# Designing a minibinder for a Comamonas phage head morphogenesis domain-containing protein

The target was a phage head morphogenesis domain-containing protein from Comamonas.

Target sequence: MFGLKKFFTKLVSTDEQASAEELPNQMPTVKVDKSRLTPAVKAQLKKDIASFAEIGKKNEAKVLATALEALNRGRDMAHLSSGLMTIDGMPKNCAHRITRLLVNRADVIMTVEHRLTLGMSEAKWIYAKAPCMHDPTNPSKADIKRDAAHSALDGKTFDIAKGMVVDGVATWPGFDEGCKCVSRTILPD

Starting minibinder: DEKEEDEILVFYIGFAYELMKENLEQFEEFVEGLKHFVEKEEADSPYAKDFYKLLDTLELKIYAQKKKDPELMEETKDEIIAQLNIIKFDIQNQ

Backbone model:
């Protein structure tokens, strides 16, 4: 990890016009094309928001609107996390966990749909060697089973519209809470 | 270490701004170097998922550049910055 700064500094600073200005302490804001906030993305967010006891039933619509705004702002995680704390008054660690799940699941769907519009229908399942576990130091029996099943998928090509069936349920790399797997898109020649 | 995490964050923020300016040279060499670094030095890192996901998007940008597709080049630029937002959040809130 710590060698990354030296590696990337050469790439970033080769422009002779490199600014003398201090870098901002926040990521730049980008706008995501609103067409990528598809009905499937919205349906997943709505379902996931409803699953959290920490989100009051009367606040679900506000949370959904905040999540969609965060996605429209280029996956502005801090905006959603701050909104959860303001709207429902939840602790930061809870807001962080819920934000990560909401955005990560939406991101999987957005990525799949985007790749499909580009004609890229296949990917390889990558088991990143970080275990697919909520807590690797004290894993549950369910997490051990999931990790073993996902490890067995490493390197397999799959149809990104369908995902892979694990224990009778379709899933995608990074979709399940605790999953550390990723997709490697198969690009056309 | 908190100090090294701050250095990594400063780098990612700087990378995002240079990407917004389309001010990255030797981008393909950079992507290959990052892939090697992640696979050899960070394979068991708690951030490995984030790095591999970023690599997938970076490879799509290389594809867009090779196809000379300006619309896809812009879309992949925005997607990379969005992935960097996720990485930043993960590092700051681990």
């Amino acid at each position: 990890m710590f060698g990354l700064k030296k590696f990337f500094t050469k790439l970033v600073s080769t422009d002779e016009q490199a600014s003398a200005e201090e870098l901002p302490n926040q990521m730049p804001t980008v706008k995501v094309d609103k067409s990528r906030l598809t009905p499937a993305v919205k349906a997943q967010l709505k379902k996931d928001i409803a699953s959290f006891a920490e989100i009051g039933k009367k606040n679900e619509a506000k949370v959904l609107a905040t999540a969609l705004e965060a996605l429209n702002r280029g996956r502005d995680m801090a905006h959603l996390s701050s909104g959860l704390m303001t709207i429902d008054g939840m602790p930061k660690n809870c807001a962080h966990r819920i934000t990560r799940l909401l955005v990560n699941r939406a991101d999987v769907i957005m990525t799949v749909e985007h790749r499909l519009t580009l004609g890229m229908s296949e990917a390889k399942w990558i088991y990143a060697k970080a275990p697919c576990m909520h807590d690797p130091t004290n894993p549950s029996k369910a997490d051990i089973k999931r990790d073993a099943a996902h490890s067995a998928l490493d390197g397999k090509t799959f149809d990104i519209a369908k995902g892979m069936v694990v224990d009778g349920v379709a899933t995608w790399p990074g979709f399940d809470e605790g999953c550390k797997c990723v997709s490697r898109t198969i690009l056309p020649d | 270490d908190e100090k090294e995490e701050d250095e990594i964050l400063v780098f990612y923020i700087g990378f995002a701004y240079e990407l917004m300016k389309e001010n990255l040279e030797q981008f393909e060499e950079f992507v290959e170097g990052l892939k090697h670094f992640v696979e050899k030095e960070e394979a068991d890192s708690p951030y490995a998922k984030d790095f591999y996901k970023l690599l997938d998007t970076l490879e799509l940008k290389i594809y867009a550049q090779k196809k000379k597709d300006p619309e896809l080049m812009e879309e992949t630029k925005d997607e990379i910055i969005a992935q960097l937002n996720i990485i930043k959040f993960d590092i700051q809130n681990q």

All structures and binding effects here came from calculation rather than experiment.

## Helix 4 and its neighbors

The first variant, p.Leu72Glu + p.Asp90Glu, was predicted to be damaging. Binder Glu90 kept aspartate's salt bridge to target Arg100. Glu72 still lay against target Leu118, but replacing a hydrophobic partner with a charged one was a plausible cost.

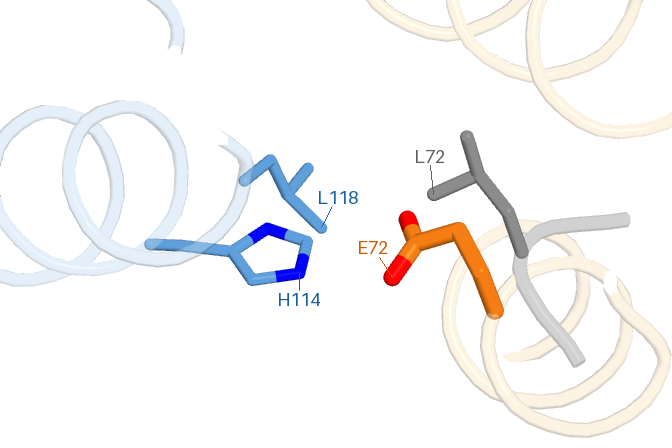
p.Leu72Glu beside target His114 and Leu118, with the old side chain gray, the new one orange and target residues blue. Each close-up shows one of several predicted models, with close polar atoms joined by dashes; the text follows the consensus of the predictions, so the two can differ.

With p.Asn23Pro + p.Ala48Val + p.Glu79Arg, computed binding went down. Binder position 23 stayed off the interface, and Val48 settled against target Ala128. Arg79 reached target His114 but brought positive charge near target Arg75 and Arg115, suggesting repulsion.

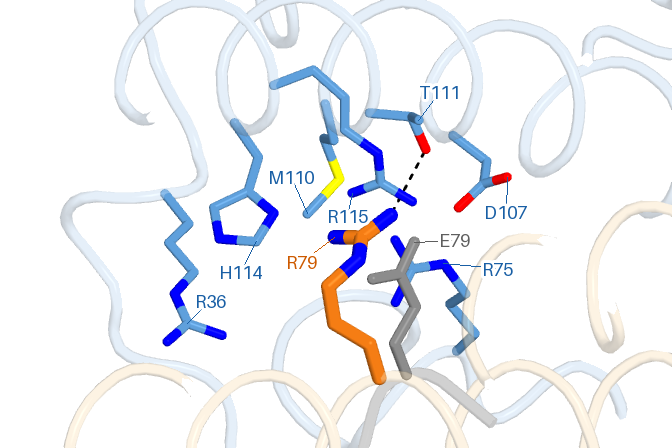
p.Glu79Arg among target Arg36, Arg75, His114 and Arg115.

The calculation disfavored p.Glu4Thr + p.Glu79Val + p.Asn85Glu. Binder position 4 made no lasting contact, and Val79 only grazed target Arg36. Glu85 lost asparagine's hydrogen bond to the backbone of target Gly74, perhaps because a carboxylate cannot donate one.

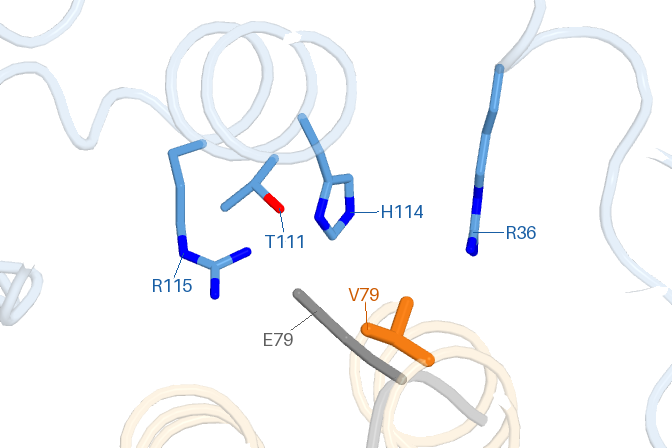
p.Glu79Val near target Arg36, Thr111, His114 and Arg115.

## Helix 1 and the contacts of helices 3 and 4

The pair p.Ile8Leu + p.Lys49Ser was predicted to be neutral, and the starting design remained the parent. Neither side chain at binder position 8 engaged the target. Ser49 kept target Lys180 but released Val182, which binder Lys53 picked up as the pose shifted.

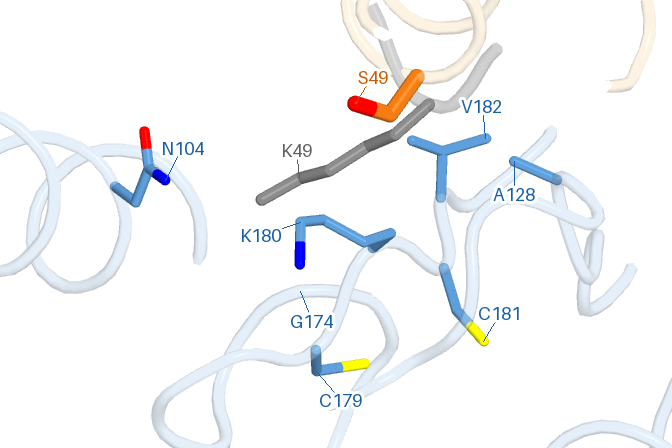
p.Lys49Ser beside target Lys180 and Val182.

Computed binding went up with p.Ile13Lys + p.Ile86Val, which became the parent. Binder Ile13 had only brushed target Pro24. Lys13 lay along target Ala20, Glu21 and Asn25, hydrogen bonding to Asn25 and the backbones of Glu21 and Leu23. Lysine's reach and donor group seemed to suit this stretch, though the edit was not tested alone. Binder Val86 preserved the packing against target Arg75 and Met77.

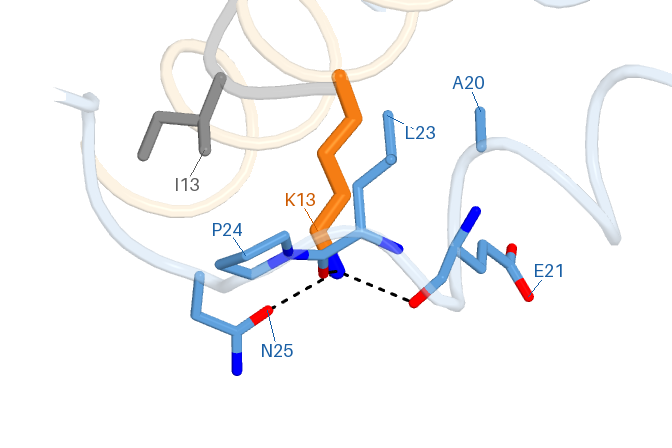
p.Ile13Lys with target Ala20, Glu21, Leu23, Pro24 and Asn25, the old binder laid onto the new pose.

The variant p.Lys49Phe + p.Phe89His was predicted to be deleterious. Binder Phe49 kept lysine's packing but lost its hydrogen bond to the backbone of target Cys179. His89, smaller and more polar than phenylalanine, held target Met77 and His96 while giving up Ser81, Thr99 and Arg100. Either loss could have mattered.

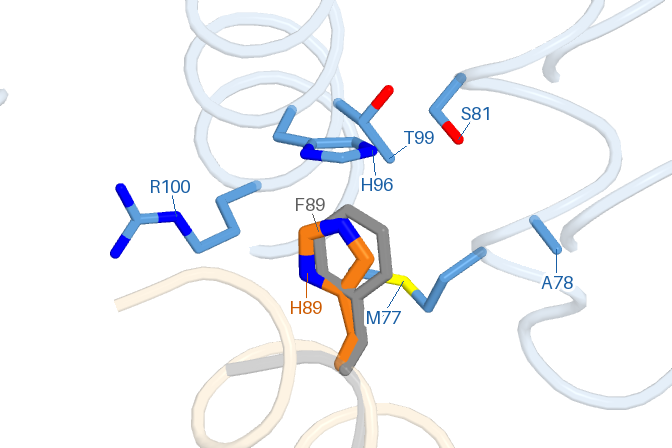
p.Phe89His among target Met77, Ser81, His96, Thr99 and Arg100.

For p.Lys13Ala + p.Phe15Tyr + p.Glu79Gln, computed binding went down. The pose moved, and binder Tyr15 met target Leu11 and Val12. Ala13 lost lysine's hydrogen bonds, while Gln79 traded the parent's salt bridges with target Arg36 and Arg75 for a hydrogen bond to His114. The new contacts apparently did not compensate.

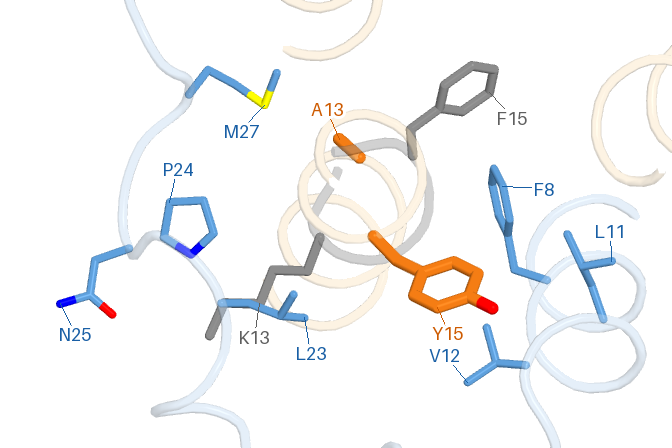
p.Lys13Ala and p.Phe15Tyr near target Leu11, Val12, Asn25 and Met27.

The combination p.Val10Phe + p.Tyr63Phe + p.Phe89Val was predicted to be damaging. Binder Phe10 extended from target Lys5 to Phe8 and Glu21, and Phe63 kept tyrosine's partners. Val89 retained only target Met77, again suggesting that this site needed a large side chain.

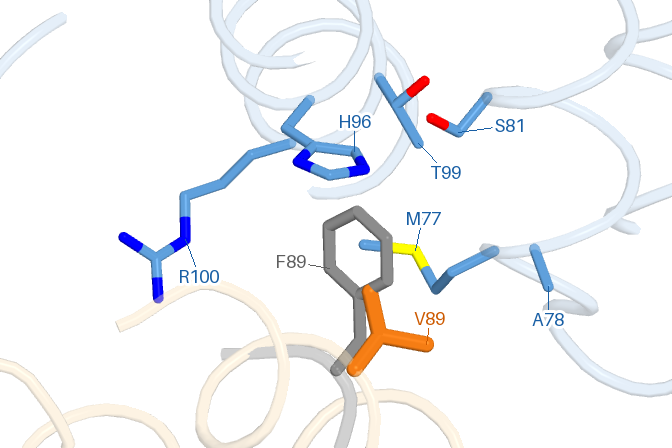
p.Phe89Val facing target Met77, His96 and Arg100.

The calculation found p.Ala48Lys + p.Ala82Ile tolerated, leaving the parent in place. Binder Lys48 reached target Ala128, and the bulkier Ile82 added target Val30. Losses elsewhere, including binder Asn85's hydrogen bond to target Gly74, may have offset these gains.

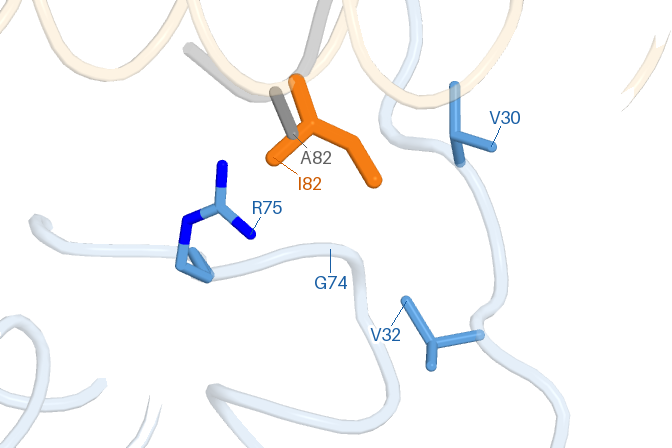
p.Ala82Ile beside target Val30, Gly74 and Arg75.

Computed binding hardly changed with p.Lys21Val + p.Phe89Trp, and neither edit was kept. Binder Val21 gave up a salt bridge to target Glu16. The broad ring of Trp89 kept target Met77, His96 and Arg100, exchanging Ser81 and Thr99 for Ala78.

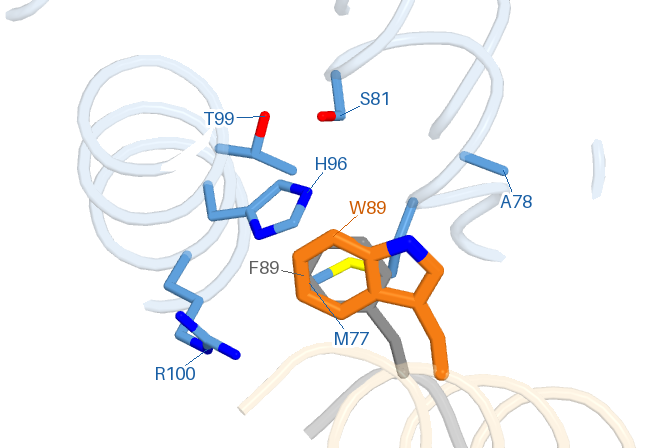
p.Phe89Trp among target Met77, Ala78, His96 and Arg100.

The variant p.Phe11Ala + p.Tyr12Phe + p.Gln94Asn was predicted to be neutral and was not carried forward. Binder Ala11 lost target Leu4 but kept Phe8, which binder Phe12 now also touched, having left target Met27. The neighboring ring may have covered for the missing one. Binder position 94 lost only a marginal contact.

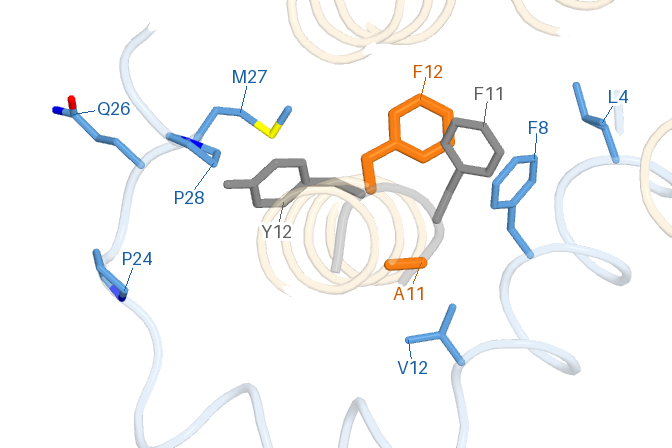
p.Phe11Ala and p.Tyr12Phe near target Leu4, Phe8 and Met27.

## The middle of helix 3 and the flanking helices

The calculation strongly disfavored p.Leu60Ala + p.Leu84Met + p.Val86Ala. Binder Met84 still rested on target Met27, but Ala60 no longer reached target Met120, and Ala86 scarcely met target Arg75 and Met77. Thinning the hydrophobic packing on both helices probably explained the large drop, though their shares could not be separated.

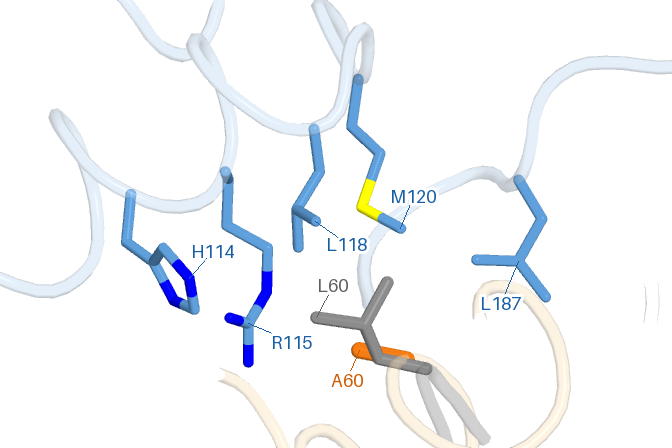
p.Leu60Ala beside target Arg115, Leu118 and Met120.

The variant p.Leu9Ile + p.Leu34Phe + p.Phe89Trp was predicted to be advantageous and became the parent. Binder Ile9 eased away from target Asn25, Phe34 replaced leucine against target Phe7, and Trp89 sat as it had before. Binder Tyr12 gained a hydrogen bond to the backbone of target Met27. Aromatic packing may have helped, but Trp89 had already appeared in a neutral variant, and no edit was isolated.

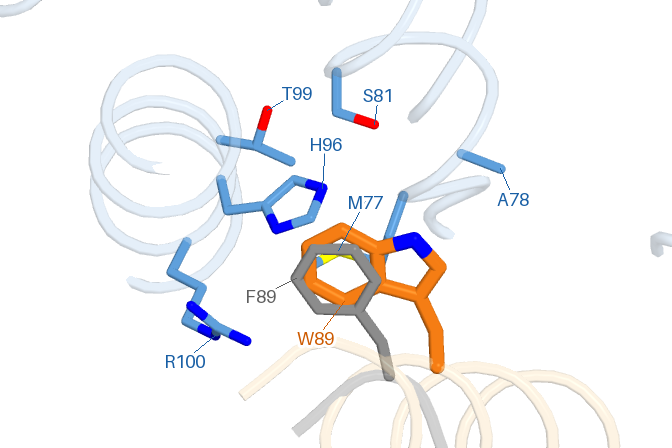
p.Phe89Trp with target Met77, Ala78, His96 and Arg100.

Next, p.Val10Met + p.Lys49Ser + p.Asp90His was predicted to be beneficial, and all three edits were carried forward. Binder Met10 stretched beyond target Lys5 to Phe8 and Glu21, while binder Phe11 and Phe15 gained target Phe7. Ser49 again kept only target Lys180, and His90 surrendered the salt bridge to target Arg100. Fuller packing along helix 1 may have outweighed those losses.

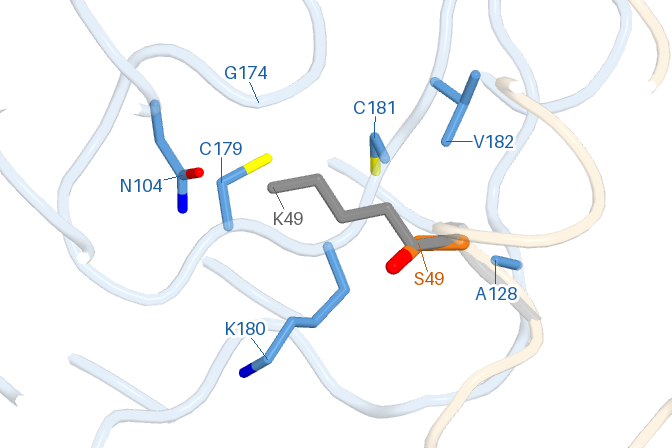
p.Lys49Ser near target Lys180 and Val182.

## The target's N-terminal region

The edits p.His36Gly + p.Phe51Leu + p.Asn85Lys were predicted to be tolerated, and the parent stayed. Binder position 36 remained clear of the target, and Leu51 lost target Leu4. Lys85, a donor like asparagine, preserved the packing on target Met27 and the hydrogen bond this parent made to the backbone of target Pro28.

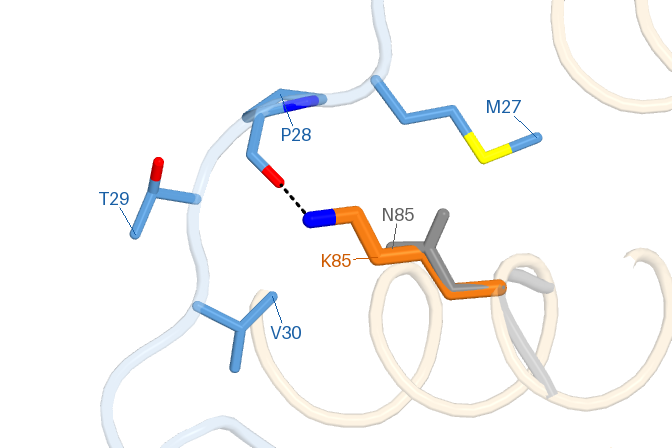
p.Asn85Lys beside target Met27 and Pro28.

Computed binding went down with p.Glu7Leu + p.Met10Glu + p.Tyr63Ala. Binder Leu7 could not reproduce glutamate's hydrogen bonds to the backbones of target Leu4 and Lys5. Glu10 lost most of methionine's packing, and Ala63 left target Met120 and Pro188, barely reaching Leu187. Any of these could have contributed.

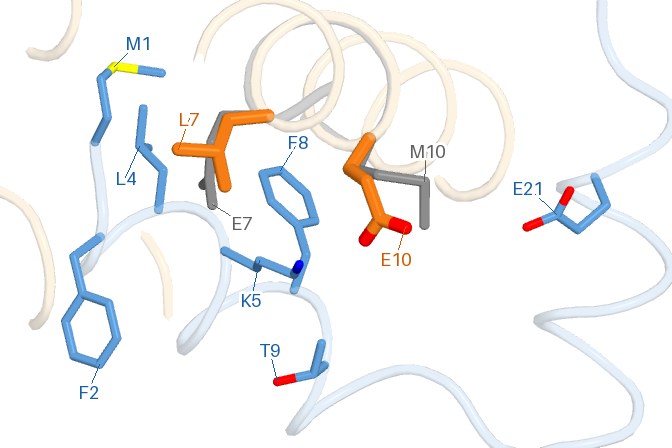
p.Glu7Leu and p.Met10Glu near target Leu4, Lys5, Phe8 and Glu21.

## The whole interface

The best design combined p.Leu9Ile + p.Val10Met + p.Ile13Lys + p.Leu34Phe + p.Lys49Ser + p.Ile86Val + p.Phe89Trp + p.Asp90His. It was predicted to bind far better than the start, with a confidently modelled interface.

Final minibinder: DEKEEDEIIMFYKGFAYELMKENLEQFEEFVEGFKHFVEKEEADSPYASDFYKLLDTLELKIYAQKKKDPELMEETKDEIIAQLNVIKWHIQNQ

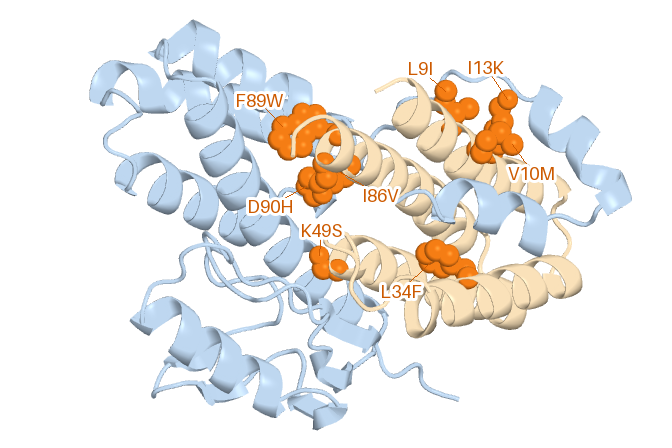
The final complex, with the target pale blue, the binder pale orange and side chains that differ from the start as orange spheres.

Although edits were always tested in groups, the predictions favored hydrophobic cover on three target patches. Target Phe7 and Phe8 suited binder Met10 and aromatics such as Phe30 and Phe34. Target Leu118, Met120 and Leu187 suited binder Leu60, Tyr63 and Leu72. Target Met77 and His96 called for phenylalanine or tryptophan at binder position 89, with Val86 also against Met77.

Among polar contacts, the predictions favored binder Lys13 along target Glu21 to Asn25, a hydrogen bond donor at binder position 85, and binder Glu79 near target Arg75. Binder Asp56, which paired with target Arg115 and Thr185, was never varied, while binder position 90 did not need its salt bridge. The calculation disfavored variants that shrank binder positions 13, 60, 63 or 89, cut 86 to alanine, replaced Glu79, or put glutamate at 10, 72 or 85.